Mutational analysis of an antibody Fv designed against a helix-turn-helix protein

The target was a bacterial helix-turn-helix type 11 domain-containing protein.

Target sequence: MELESSEKSSEKIQSLMRRNPLATIQEMATDLGVSTRAIEKQIAKLKEAGQITRIGPDKGGHWKVMASPKKI

Starting Fv, numbered sequentially along each chain: VH: EVKLEESGGGLVQPGGSMKLSCVASGFTFSNYEVNWVRQSPEKGLDWVAEIDYPIFDYVTHYAESVKGRFTISRDDSKNSVYLQMNNLRPEDTGIYYCTPEHDGETYWGQGTLVTVSA VL: DVVMTQTPLSLPVSLGDQASISCRSSQSVLNEYGRNRLHWFLQKPGQSPKLLIYKASNRASGVPERFSGSGSGTDFTLKISRVEAEDLGVYFCSQSLDSTRTFGGGTKLEIK

Here is the predicted structure of the unmutated complex.
């Protein structure tokens, strides 16, 4: 019996951001084995969905993972 | 040595269908996004579609001119990417390249010619 | 869509000359993370395109140092410090800012 299906790619990025709100795009790309462009595309999707936001200036800022609204 | 071989092109009438294939070797194919890009004298280089990494569930994107008609897919166990083309139009004529890409670093095959003509 | 405009369309040179090719985008390809999603390709006669420069200024593997890319935002330049016969062909720029890509119309580098 499987305990859980594979974690969605968006949840992997949010998990990285929770563990390290200062994570850079390059660090996330390296950790997941993908391009920085692929991470940037995922971040854009998460921002559009209201699931993450960037706090502070481009340099020196951090990620904030928002509580996901549950849709039925 | 990186090697890409596109195939499946040929002559087809407007409204017809065709499936292109691209087989890769010499690199870890699953570490790359893959595109189809076409080239014609009239339009130059023209991006058609992309298929993302396995870890991002193979998400696809399409140029507006092909949405609803073309489907990109990949089979990483065969180091292959495909382009199913339906309802073909004369403006779809061109040389079709598969282009694996990682963060701007791109490989190009030799291309396969698709001609859509009455 | 981001429109990529290359100038000149044709660039006649003598071997050994410096060549400079311009690429202008209709909107910035410098993203909010400081990355210019702009690339350069060379298509030699009878061949497929091959990567020269990615992300504005990074030379692809095996590309000679005489090739350099510069620029940011909307204005980009590819320079060839000393043109050799093997450099002749059509040069394309492209952008990959979002999920889409667009290409410039090409610049043909040819002998005077």
């Amino acid at each position: 019996m499987e305990l859980e299906s594979s974690e969605k790619s968006s949840e992997k990025i949010q998990s990285l951001m929770r563990r390290n709100p200062l994570a850079t795009i390059q660090e996330m790309a390296t950790d997941l084995g993908v391009s920085t462009r692929a991470i940037e595309k995922q971040i854009a999707k998460l921002k559009e969905a209201g699931q993450i936001t960037r706090i502070g200036p481009d340099k020196g800022g951090h990620w904030k993972v928002m509580a996901s609204p549950k849709k039925i | 040595e990186v090697k890409l071989e596109e195939s499946g092109g040929g002559l087809v009438q407007p409204g017809g269908s065709m499936k292109l294939s691209c087989v890769a070797s010499g690199f870890t194919f699953s570490n790359y996004e893959v595109n189809w890009v076409r080239q014609s004298p009239e339009k130059g280089l023209d991006w058609v579609a992309e298929i993302d990494y396995p870890i991002f569930d193979y998400v696809t994107h399409y140029a507006e001119s092909v949405k609803g008609r073309f489907t990109i897919s990949r089979d990483d166990s065969k180091n292959s990417v495909y382009l199913q083309m339906n309802n073909l139009r004369p403006e779809d004529t061109g040389i079709y390249y598969c282009t694996p890409e990682h963060d701007g670093e791109t490989y190009w095959g030799q291309g396969t010619l698709v001609t859509v003509s009455a | 869509d981001v429109v990529m405009t290359q100038t000149p369309l044709s660039l006649p040179v003598s071997l050994g000359d410096q060549a400079s090719i311009s690429c202008r985008s209709s909107q910035s390809v410098l993203n909010e993370y400081g990355r210019n999603r702009l690339h350069w390709f060379l298509q030699k006669p009878g061949q497929s395109p091959k990567l020269l420069i990615y992300k504005a200024s990074n030379r692809a593997s095996g590309v000679p140092e005489r090739f350099s890319g510069s620029g940011s935002g909307t204005d980009f330049t590819l320079k060839i410090s000393r043109v050799e016969a093997e450099d002749l062909g059509v040069y394309f720029c492209s952008q990959s800012l979002d999920s889409t890509r667009t290409f410039g119309g090409g610049t043909k580098l040819e002998i005077k």

None of these binders was made or assayed, and all structures and binding outcomes are computed predictions.

The first variant combined heavy Y53F with light N31L and ranked far lower than the starting design. Heavy Tyr53 had rested against target Val34 and Ala38 and hydrogen-bonded to Ser35, while light Asn31 had hydrogen-bonded to target Glu40. Neither new side chain can form such bonds, a plausible cause, although the variant could not be placed reliably on the target. The starting design remained the running best.

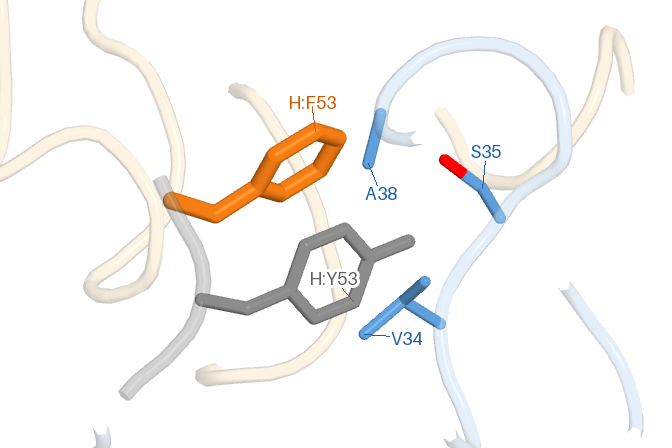
Heavy Y53F beside target Val34, Ser35 and Ala38, with the old side chain gray, the new one orange and target residues blue. Here and below, any dashes link polar atoms that lie close in one sampled model; a bond that most other predictions lack is treated as absent in the text.

Light N31S and R35Y, both in CDR-L1, together ranked higher than the start. Light Ser31 preserved the hydrogen bond to target Glu40. Light Tyr35 gave up the arginine's salt bridge to Glu40 but still lay against target Ile25 and Thr36, a partly nonpolar surface that may suit a ring. Heavy Ile55 and Asp57 also gained hydrogen bonds to target Ser9 and Ser5, respectively. This variant became the running best.

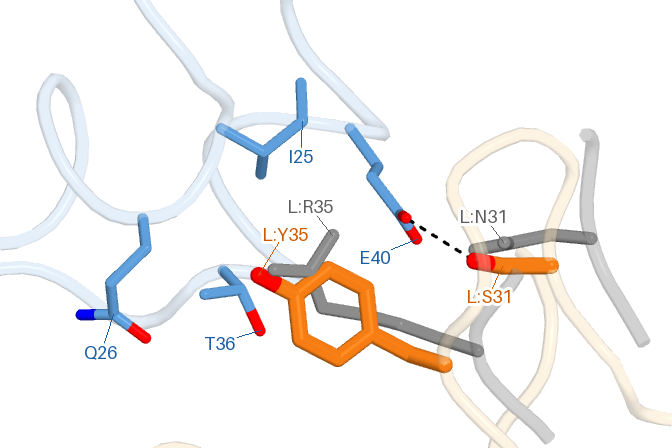
Light R35Y and N31S with target Ile25, Gln26, Thr36 and Glu40.

Adding light R37Y and S99E gave a variant predicted to bind better. Light Arg37 had formed a salt bridge with target Glu40, but also lay against the target's own Arg37. The tyrosine hydrogen-bonded to target Thr36, Glu40 and the Arg37 backbone, and leaned on Arg37 and Glu40, so it probably offered a close polar fit without the charge repulsion. Light Glu99 only grazed target Arg37 and Lys41, though its charge complements theirs. Elsewhere, light Lys55 gained a hydrogen bond to target Thr36, while heavy Asp57 lost Ser5 and heavy Tyr53 kept only its backbone bond to Ser35. Both mutations were carried forward.

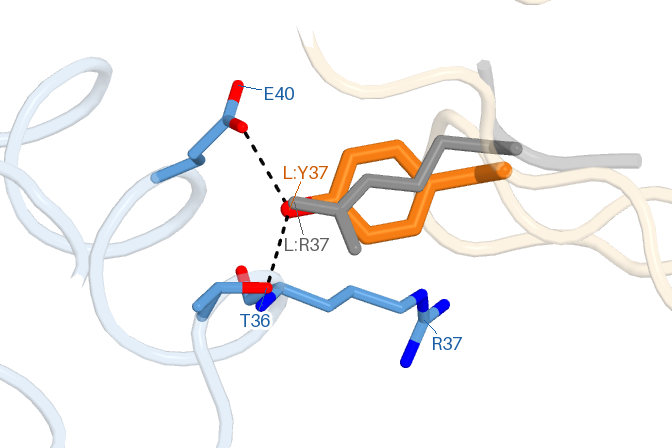
Light R37Y with target Thr36, Arg37 and Glu40.

With light Y33W, Y37S and R101E, the design ranked far worse than the running best. Light Tyr33 had covered target Ile25, Glu40 and Trp63 and hydrogen-bonded to Lys47; tryptophan reached Ile43 as well but lost that bond. Light Ser37 retained none of the tyrosine's hydrogen bonds. Light Arg101 had sat near the like-charged target Arg37, yet glutamate found no lasting partner there. Heavy Glu33 and Glu50 also lost their salt bridges to target Arg37, suggesting a wider disruption around it.

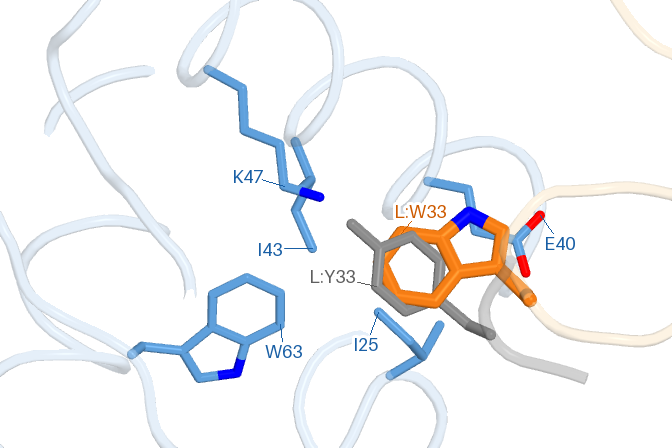
Light Y33W among target Ile25, Glu40, Ile43, Lys47 and Trp63.

Heavy F56T with light Y33V and S96Q also ranked far lower. Heavy Phe56, in CDR-H2, had nestled among target Ser9, Ile13, Val34, Ala38 and Gln42, whereas threonine merely brushed Ser9 and Gln42. Light Val33 no longer reached target Trp63 or Lys47. Light Gln96 kept the serine's contacts with target Arg37, so the loss of the aromatic rings from largely hydrophobic patches seemed the likelier cause.

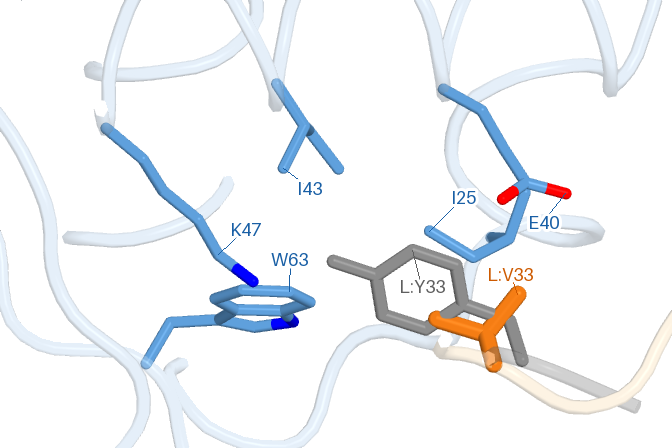
Light Y33V with target Ile25, Glu40, Ile43, Lys47 and Trp63.

The variant carrying light S31R and Y35W was predicted to bind far worse. Light Arg31 lay against target Glu40 and Lys41 without the serine's hydrogen bond, and light Trp35 extended the tyrosine's footprint to Glu40. Meanwhile, light Tyr33 lost contact with target Glu40 and heavy Asp52 lost its salt bridge to target Lys41. The larger side chains may have crowded their neighbors.

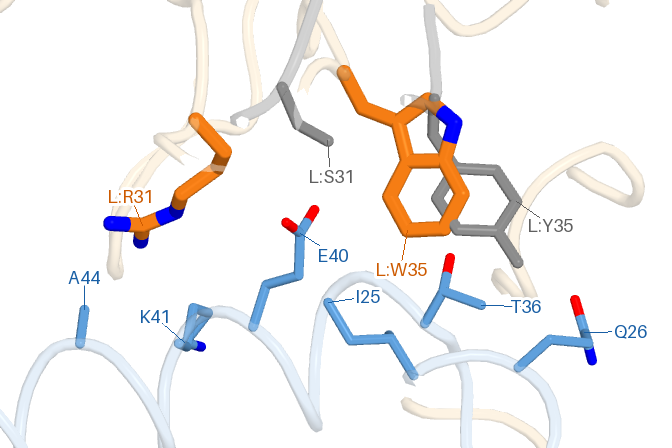
Light Y35W and S31R near target Ile25, Thr36, Glu40 and Lys41.

Heavy N31S with light Y35F left the rank essentially unchanged, and the running best was retained. Heavy position 31 only skimmed target Gly33 with either residue. Light Phe35 met target Ile25 and Thr36 just as tyrosine had, implying that the ring mattered more here than its hydroxyl.

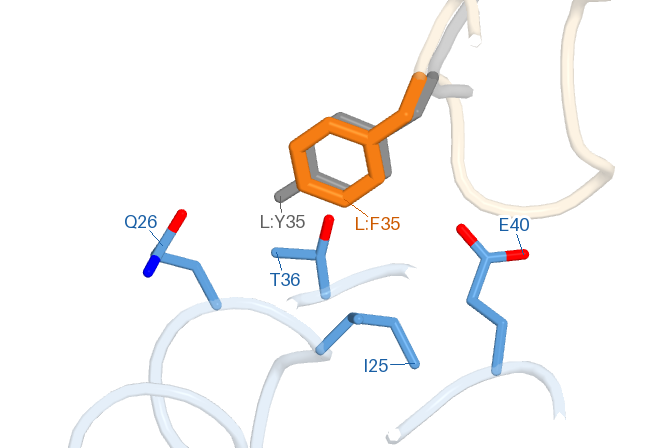
Light Y35F with target Ile25, Gln26, Thr36 and Glu40.

Light S31N, Y33I and R101E together ranked far lower. No dependable complex was obtained, so the new contacts were unknown. Asparagine at light 31 had bonded to target Glu40 in the starting design, but isoleucine at light 33 could supply neither the tyrosine's ring nor its bond to target Lys47. Light R101E, which reversed the charge near target Arg37, again brought no evident rescue.

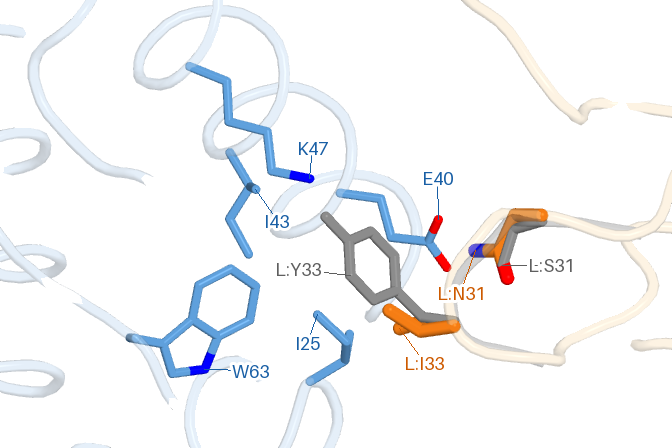
Light Y33I and S31N, laid onto the earlier design's pose, with target Ile25, Glu40, Lys47 and Trp63.

A variant with heavy E33I and E50Q and light S31H ranked far worse, and its position on the target was uncertain. Each heavy glutamate had formed salt bridges with target Arg37 and Lys41, which neutral side chains cannot do. Losing that charge pairing was probably costly, although histidine may also have disturbed the bond from light 31 to target Glu40.

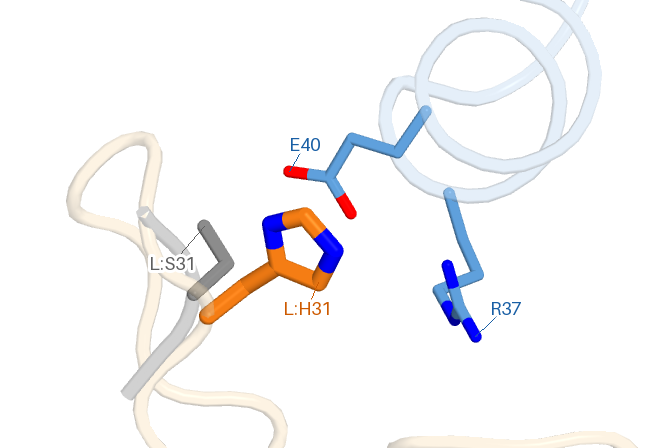
Light S31H beside target Arg37 and Glu40.

Pairing heavy N31Y with light Y37S gave a design predicted to bind far worse, again without a trustworthy model of the complex. Heavy Asn31 had had little contact to lose, though added bulk there could have interfered. Serine at light 37 was presumably too short to span target Thr36, Arg37 and Glu40 as tyrosine had.

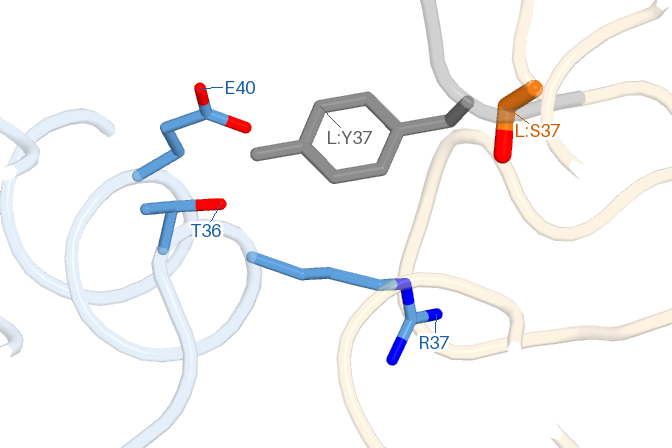
Light Y37S with target Thr36, Arg37 and Glu40.

Heavy I55M and D57K, combined with light S96W, ranked far lower. Heavy Met55 still met target Leu32 but lost the backbone hydrogen bond to Ser9, and heavy 57 made no persistent contact with either residue. Light Ser96 had sat against target Arg37 and bonded to it through its backbone, whereas tryptophan scarcely reached it. Light Leu97 took up similar contacts, but heavy Glu33 and Glu50 lost their salt bridges to that arginine, as though the bulky ring had distorted its site.

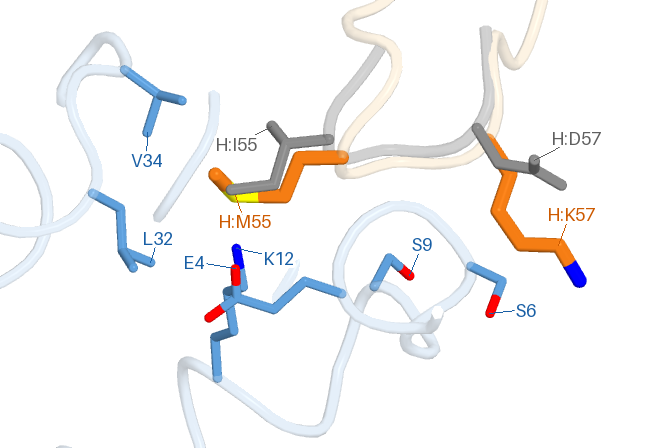
Heavy I55M and D57K near target Ser9, Lys12, Leu32 and Val34.

The combination of heavy Y53W with light Y33F and S96A ranked lower. Heavy Trp53 kept target Val34 and Ala38 and reached Lys41, but lost the hydrogen bond to the Ser35 backbone. Light Phe33 likewise added target Ile43 while losing the bond to Lys47, and light Ala96 retained only its backbone bond to target Arg37. New contacts with target Gly33 apparently did not compensate, suggesting that these tyrosine hydroxyls were useful.

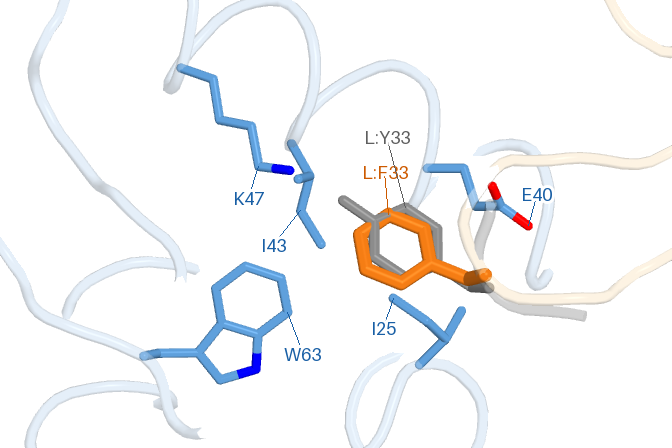
Light Y33F among target Ile25, Glu40, Ile43, Lys47 and Trp63.

Heavy Y53K and D103L were predicted to bind worse than the running best. Heavy Lys53 made only glancing contact with target Val34, giving up the tyrosine's packing and hydrogen bond. In CDR-H3, heavy Asp103 had touched target Ser35 and bonded to the Thr36 backbone; leucine lay against Val34 instead. Heavy Ile55 and His102 also lost contact with target Leu32 and Val34, respectively. Both replacements probably matched this loop's exposed polar groups less well.

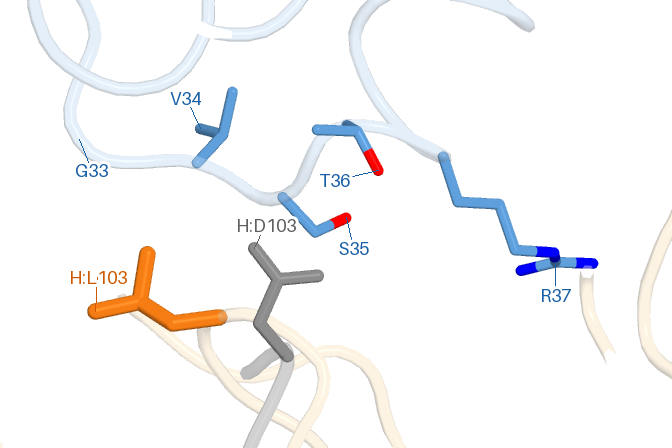
Heavy D103L beside the target stretch from Gly33 to Arg37.

Heavy H102N and D103E with light D98N ranked higher. Heavy His102 had simply rested against target Val34; asparagine kept that contact and hydrogen-bonded to the backbone of Gly33 and Ser35, as suits an amide facing an open loop. Heavy Glu103 stayed against target Ser35 but lost the Thr36 bond, and light Asn98 preserved a backbone bond to target Arg37. Heavy Phe56 gained contact with target Leu32, and heavy Asp57 bonded to target Ser9. The asparagine's new bonds were a plausible source of the gain, though its effect was not isolated. This variant became the running best.

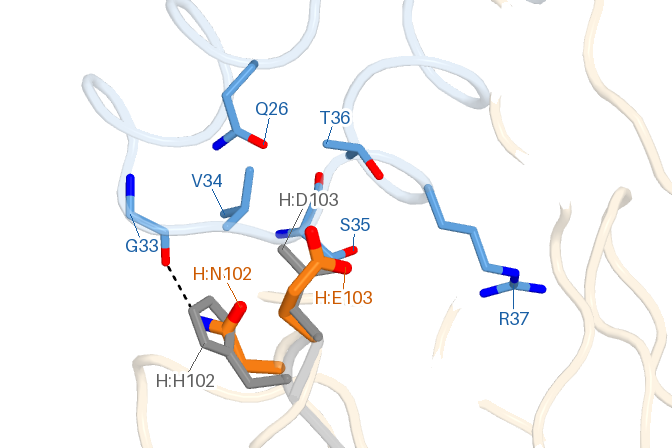
Heavy D103E and H102N with target Gly33, Val34, Ser35 and Thr36.

On that background, heavy Y53W with light Y37S ranked far worse. Heavy Trp53 again lacked the bond to the target Ser35 backbone, and light Ser37 made no sustained contact. Heavy Glu103 gained a bond to the target Thr36 backbone, but heavy Glu33 lost its salt bridge to target Lys41 and heavy Phe56 parted from target Ile13 and Leu32. Removing the tyrosines seemed to loosen the surrounding interface.

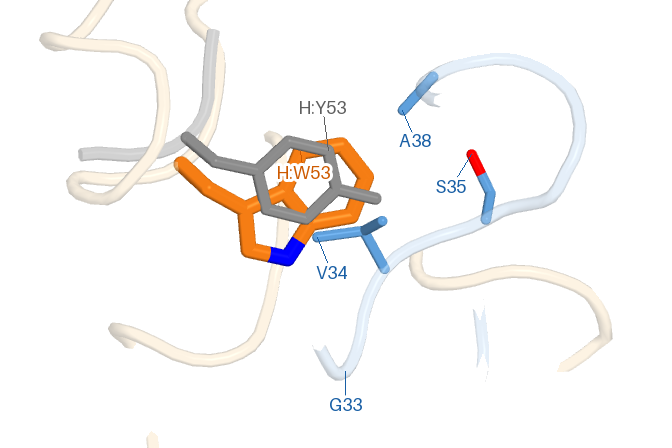
Heavy Y53W with target Gly33, Val34, Ser35 and Ala38.

The best design overall therefore carried heavy H102N and D103E and light N31S, R35Y, R37Y, D98N and S99E. It was predicted to bind far better than the start, with a confidently modelled interface.

Final sequence: VH: EVKLEESGGGLVQPGGSMKLSCVASGFTFSNYEVNWVRQSPEKGLDWVAEIDYPIFDYVTHYAESVKGRFTISRDDSKNSVYLQMNNLRPEDTGIYYCTPENEGETYWGQGTLVTVSA VL: DVVMTQTPLSLPVSLGDQASISCRSSQSVLSEYGYNYLHWFLQKPGQSPKLLIYKASNRASGVPERFSGSGSGTDFTLKISRVEAEDLGVYFCSQSLNETRTFGGGTKLEIK

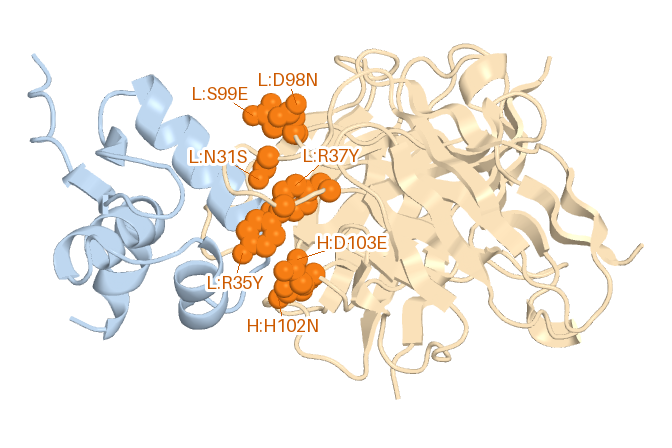
The final complex, with the target pale blue, the binder pale orange and side chains that differ from the start as orange spheres.

Mutations were always made in groups, so preferences at single positions remained inferences. The predictions favored acidic residues at heavy 33, 50 and 52, facing target Arg37 and Lys41, and at light 32, facing target Lys47. They favored phenylalanine at heavy 56 for the hydrophobic patch around target Ile13, Leu32 and Val34, and tyrosine or phenylalanine at light 35 against target Ile25 and Thr36. Tyrosine was preferred wherever packing coincided with hydrogen bonding: heavy 53 at target Val34 and Ser35, light 33 at target Ile25, Trp63 and Lys47, and light 37 across target Thr36, Arg37 and Glu40. Compact polar residues suited light 31, light 96 and heavy 102, facing target Glu40, Arg37 and the Gly33 to Ser35 backbone, respectively.

The predictions argued against neutralizing the heavy-chain glutamates at 33 and 50, shrinking the aromatic residues, adding bulk at light 31 or 96, and exchanging interface tyrosines for tryptophan. Reversing the charge at light 101, attractive as it looked beside target Arg37, appeared only in variants that ranked far lower.